# Side-chain substitutions in a nanobody against an AIG2-like protein

The nanobody covers a surface made mostly of loops, where aromatic rings and prolines lie among polar and acidic groups. This surface belongs to a gamma-glutamylcyclotransferase AIG2-like domain-containing protein from Gammaproteobacteria.

Target sequence: MKTYLFVYGTLRRSLSHHNRLTVAAEFISLATMQGKLYLPATYPGAIDSDDNDDRVAGEVYRIINESCLLESLDDYEACSPRYQTPHEYCRVQRPVQLLDGAMLTAWVYLYNWPVTNLPIVPSGDFLHCIQQ

Starting nanobody: QGQLVESGGGLVQPGGSLRLSCADAGDGFSLYAMAWYRQAPGKERELVARIMTNGYAKYADFVKGRFTISRDNAKSTLYLQMNSLKPEDTAMYYCARRLGPPPRYYYWGQGTRVTVSA

Residues are numbered sequentially along each chain, not by an antibody scheme. All structures and binding outcomes here are computed, not measured. Each round alters the running best, initially the starting nanobody, and is compared with it.

## 1. Y32I + Y56K

In the binder, Y32 of CDR1 rests against target T42, and Y56 of CDR2 against target W113 and P114. The double substitution is predicted to bind worse and is dropped. No reliable pose emerges, and the loss of either aromatic ring could be responsible.

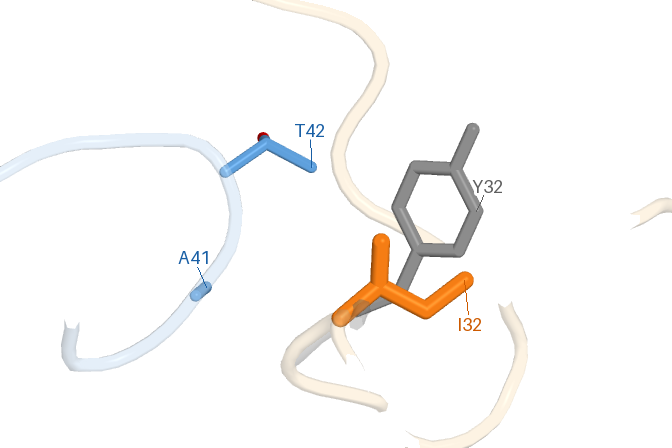
Y32I near target A41 and T42, with the variant laid onto the earlier pose, the old side chain gray, the new one orange and target residues blue. Each close-up shows one of several predicted models, with close polar atoms joined by dashes; the text follows the consensus of the predictions, so the two can differ.

## 2. M52E + L99H

Binder M52 lies against target P40 and W113, while L99 in CDR3 only grazes target T42. This variant is predicted to bind worse, so the starting design stays. Its placement is uncertain. A charge in methionine's nonpolar surroundings may be costly, but the substitutions cannot be separated here.

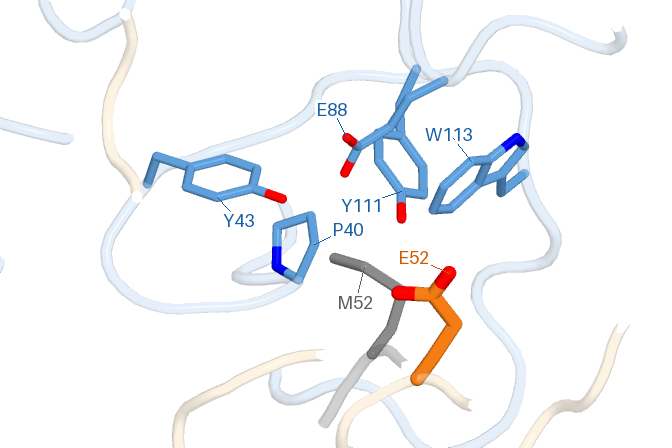
M52E among target P40, Y43, E88, Y111 and W113.

## 3. P103G + Y105D

In CDR3, binder P103 makes marginal contact with target Y76, and binder Y105 leans on target H17. The pair is predicted to bind better and becomes the running best. G103 and D105 only brush those same partners, so the contacts do not explain the gain.

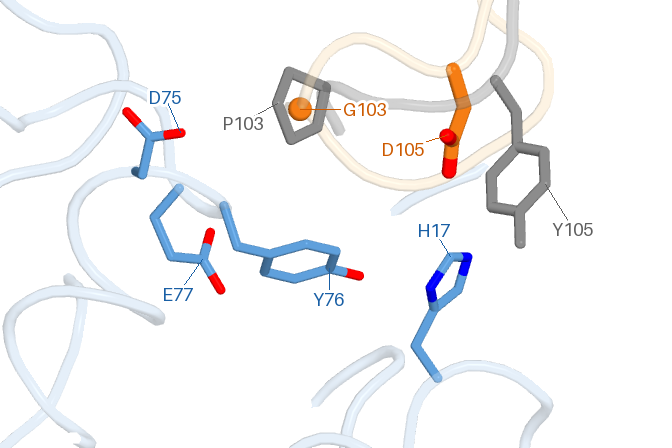
P103G + Y105D near target H17, D75, Y76 and E77.

## 4. Y56M

Methionine replaces the binder ring that lies against target W113 and P114. Predicted binding is far worse, and Y56 is retained. The complex cannot be modelled with confidence. A flexible chain probably replaces a flat ring poorly against tryptophan and proline, even though it is hydrophobic.

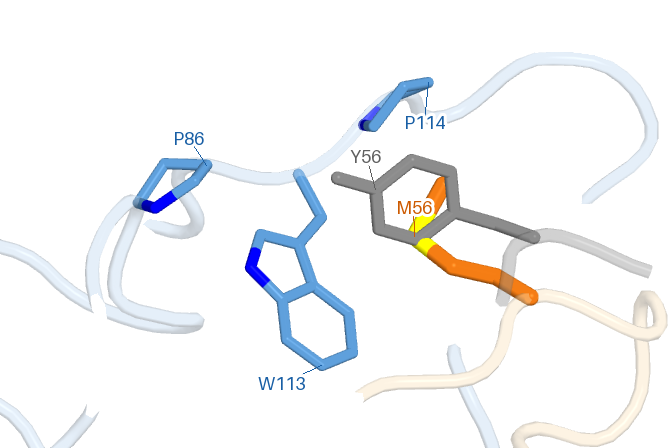
Y56M beside target P86, W113 and P114.

## 5. Y59H

Binder Y59 hydrogen-bonds to target Q84 through its backbone. With histidine, the design is predicted to bind about as well, and the running best is unchanged. The bond survives, as a main-chain interaction can, and binder framework residue D61 adds a backbone hydrogen bond and close contact with Q84, without evident benefit.

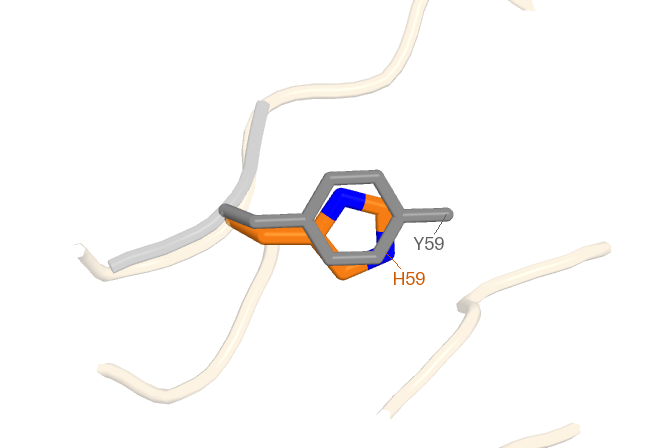
Y59H, with no target residue near enough to draw.

## 6. Y56F + G103P

Binder Y56, against target W113 and P114, loses its hydroxyl, and binder G103, which skims target Y76, reverts to proline. Predicted binding is essentially unchanged, and neither substitution is kept.

F56 preserves both contacts, suggesting that the ring matters more than the hydroxyl. P103 meets target Y83, while binder R104 approaches the like-charged target R20, so opposing effects may be cancelling.

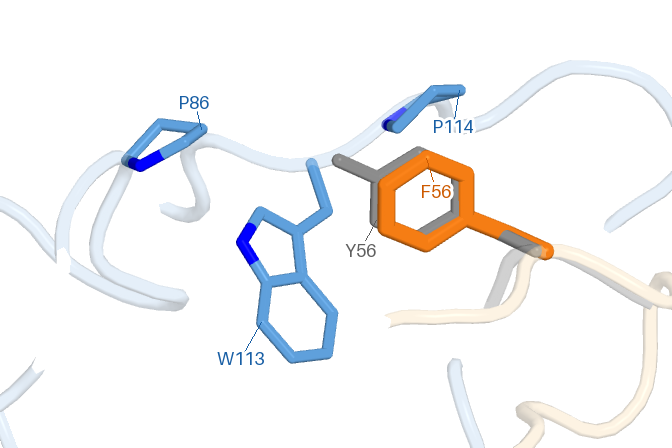
Y56F beside target P86, W113 and P114.

## 7. T53S + Y59N

Binder T53 hydrogen-bonds to the backbone of target P40 and touches target A41, while the backbone of binder Y59 bonds to target Q84. The variant is predicted to bind worse and is discarded.

Both bonds persist, and binder D61 gains contact with Q84, but S53, lacking threonine's methyl group, no longer reaches A41. Binder L31 also loses its backbone bond to target T42, and binder K58 its contact with target W113. Either substitution could contribute.

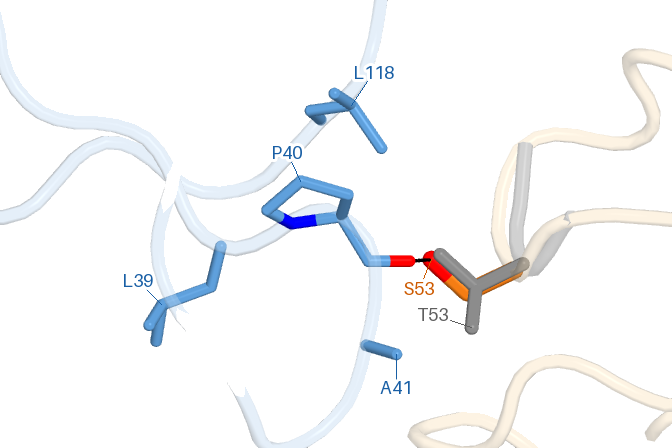
T53S among target L39, P40, A41 and L118.

## 8. K58P

Binder K58 in CDR2 hydrogen-bonds to the backbone of target T85 and lies along target W113. The proline variant is predicted to bind far better and is carried forward.

P58 gives up the hydrogen bond but stays against W113, and binder D61 gains a backbone bond to target Q84. Proline restricts the main chain, so it may hold this segment in a suitable shape while offering the tryptophan a compact nonpolar ring.

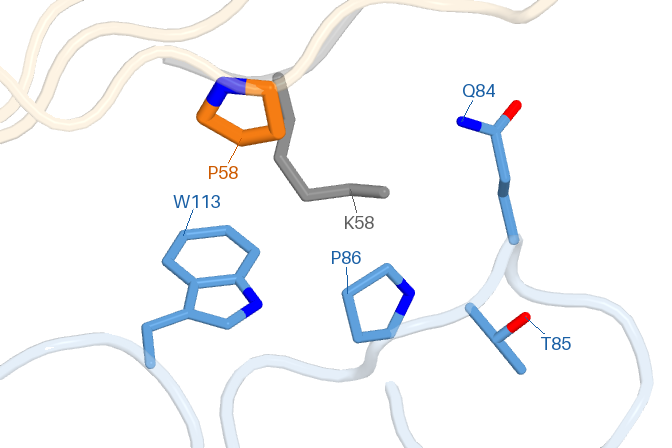
K58P near target Q84, T85, P86 and W113.

## 9. N54Y

Binder N54 hydrogen-bonds to the target backbone at P114 and T116 and nestles against target N117 and L118. Tyrosine makes predicted binding far worse and is rejected. No dependable pose is found. The bulky ring probably cannot fit where the short amide meets the loop's main chain.

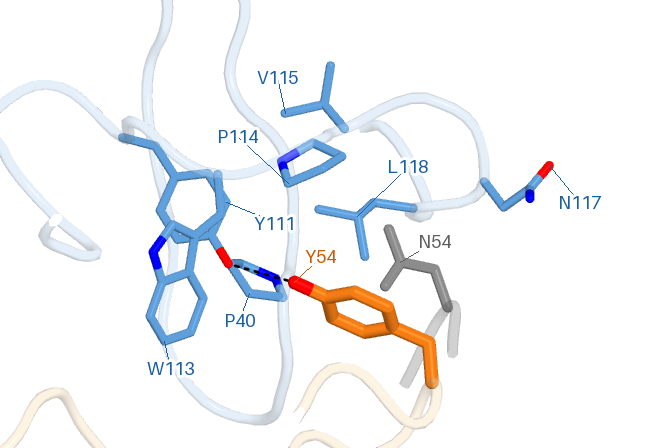
N54Y among target P40, Y111, W113, P114, V115, N117 and L118.

## 10. A33V + Y56V

Binder A33 in CDR1 lightly touches target A41 and Y43, and binder Y56 covers target W113 and P114. With valine at both positions, the design is predicted to bind far worse and is set aside. Its pose is unresolved. Losing the ring may suffice, as in round 4, though added bulk at position 33 could contribute.

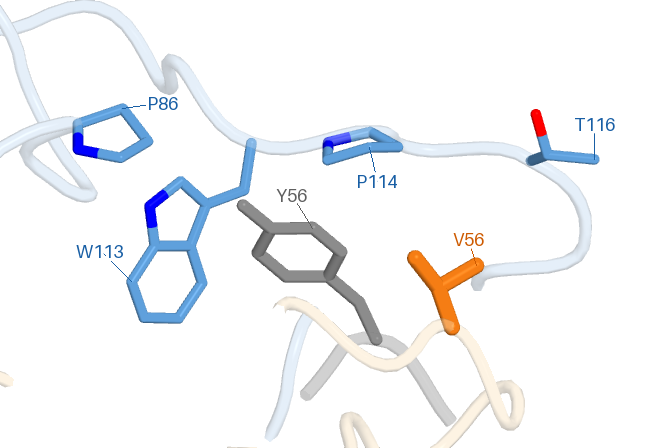
Y56V near target P86, W113, P114 and T116.

## 11. R98S + G103N

In the running best, CDR3 residue R98 forms a salt bridge with target E88, and binder G103 shares a main-chain hydrogen bond with target Y76. The pair is predicted to bind better, and both substitutions are kept.

S98 only grazes target T42 and Y43, and N103 has no consistent partner, but binder R50 gains a hydrogen bond to Y43. CDR3 contacts also shift: P101 moves from target Y76 to target Y89, which binder P102 leaves, and binder R104 meets Y76 and is no longer near the like-charged target R82. The benefit thus appears indirect and cannot be assigned to either substitution from this round.

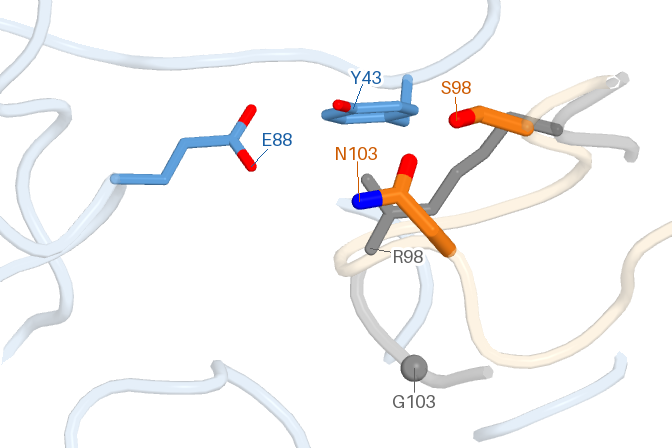
R98S + G103N with target Y43 and E88, the old binder laid onto the new pose.

## 12. M52E + P101G

Binder M52 contacts target P40 and W113, and binder P101 rests on target Y89. The combination is predicted to bind far worse and is not adopted.

E52 keeps the W113 contact and hydrogen-bonds to target Y43, but sits near the negative charge of target E88. G101 merely brushes Y43, and binder D61 loses a hydrogen bond to target Q84. Both repulsion and lost proline packing are plausible causes.

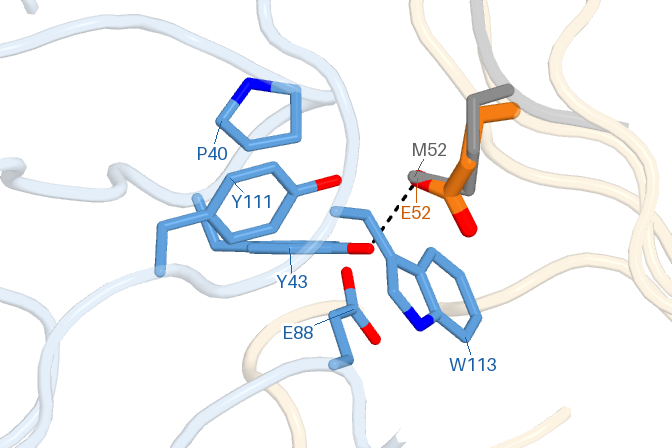
M52E with target P40, Y43, E88, Y111 and W113.

## 13. P58L

Leucine replaces the binder proline adjoining target W113. Predicted binding is worse, so P58 stays. L58 still touches W113, but binder D61 loses a hydrogen bond to target Q84. This suggests that proline contributes backbone shape as well as nonpolar contact.

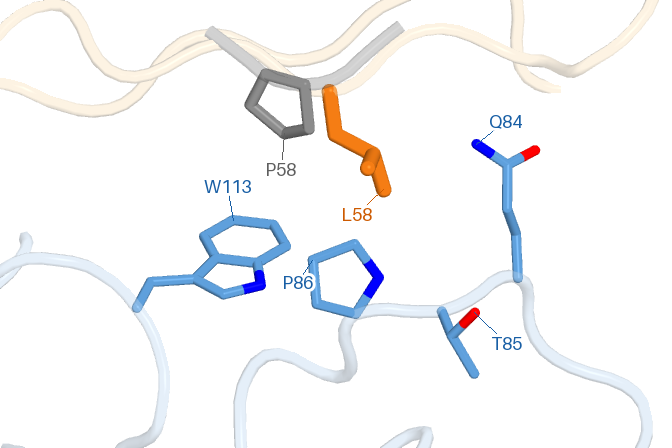
P58L near target Q84, T85, P86 and W113.

## 14. M52E

Binder M52, against target P40 and W113, is now changed alone. The variant is predicted to bind far worse, and methionine is retained.

E52 again touches W113 and bonds to target Y43 close to target E88, without the P40 contact. Elsewhere, binder R104 nears the like-charged target R82, and binder D105 bonds to target H17. The new hydrogen bonds apparently cannot repay the cost of placing one carboxylate beside another, which may also account for rounds 2 and 12.

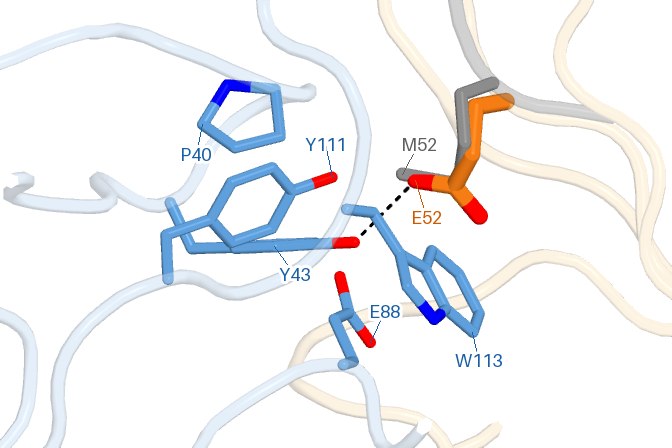
M52E surrounded by target P40, Y43, E88, Y111 and W113.

## 15. Y59N

Binder Y59 engages target Q84 through its backbone. With asparagine, the nanobody is predicted to bind worse, leaving the running best in place. The backbone bond remains, but binder D61 loses a hydrogen bond to Q84. Since histidine is tolerated here, an aromatic ring may help support this stretch of the binder.

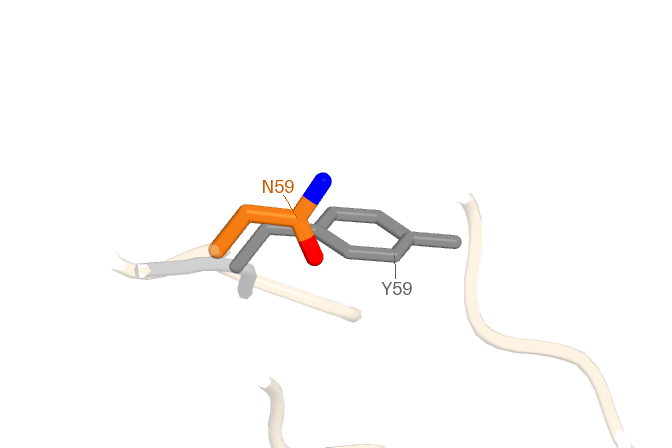
Y59N, with no target residue within drawing distance.

## 16. S98R

Binder S98, in faint contact with target T42 and Y43, reverts to arginine while N103 remains. The reversion is predicted to bind worse, and serine is kept.

R98 restores the salt bridge to target E88 and both touches and hydrogen-bonds to Y43, while binder R50 loses its own bond to Y43. The arginines probably compete for one site, which supports a role for R98S in the gain of round 11.

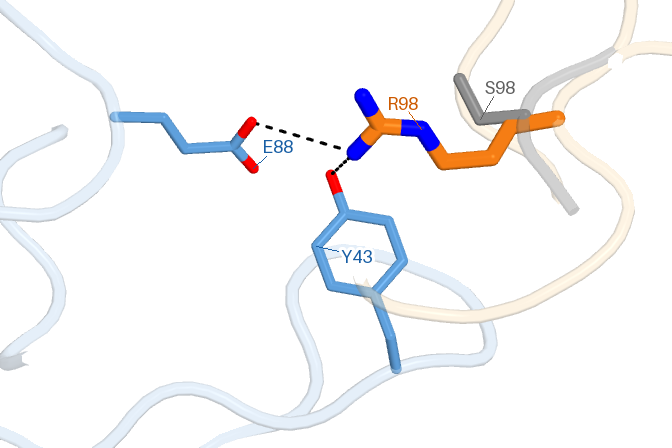
S98R beside target Y43 and E88.

## 17. A33Y

The small binder residue A33 scarcely reaches target A41 and Y43. The tyrosine variant is predicted to bind far worse and is dropped.

Y33 meets target W113, and binder D105 bonds to target H17. Binder R50, however, loses its hydrogen bond to Y43, its salt bridge with target E88 and its contact with W113. The large ring appears to crowd it out.

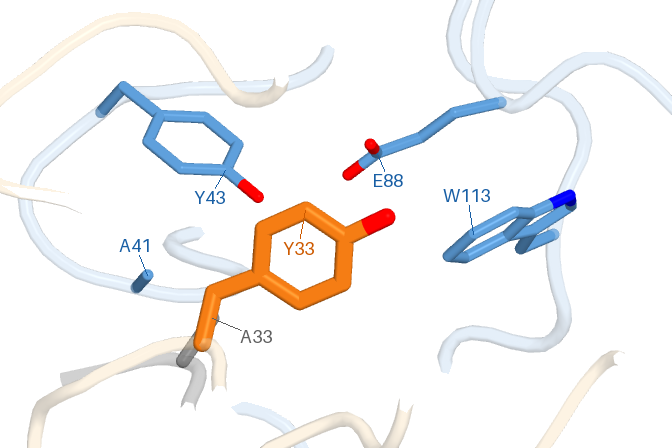
A33Y among target A41, Y43, E88 and W113.

## The final design and the target's preferences

The best design overall comes from round 11. It carries K58P + R98S + P103N + Y105D, has a confidently modelled interface, and is predicted to bind far better than the start.

Final nanobody: QGQLVESGGGLVQPGGSLRLSCADAGDGFSLYAMAWYRQAPGKERELVARIMTNGYAPYADFVKGRFTISRDNAKSTLYLQMNSLKPEDTAMYYCARSLGPPNRDYYWGQGTRVTVSA

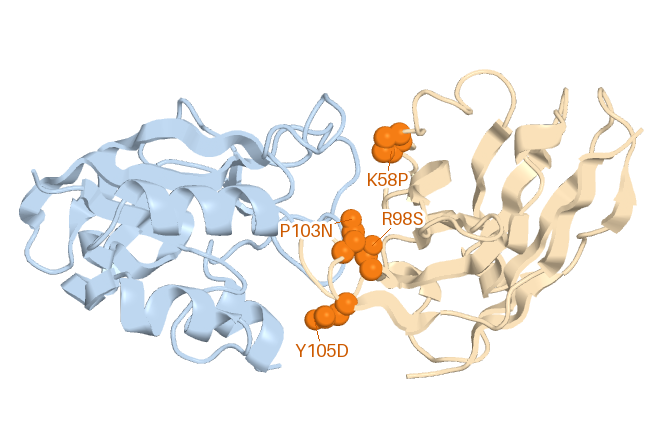
The final complex, with the target pale blue, the binder pale orange and side chains that differ from the start as orange spheres.

The predictions favor an interface carried by CDR2 around target W113. On the binder, this means nonpolar methionine at 52, an aromatic ring at 56 and proline at 58, with R50 free to reach target Y43 and E88. Short polar side chains, threonine at 53 and asparagine at 54, bond to the target backbone. Binder D61 and the main chain of an aromatic residue at 59 hold target Q84. Further out, binder Y32, P101 and R104 meet target T42, Y89 and Y76, respectively.

The predictions also favor small residues at binder positions 33 and 98, apparently to leave room for R50. They disfavor negative charge at 52, a bulky ring at 54, loss of the ring at 56 or 59, and new contacts, even a salt bridge, made at the expense of R50.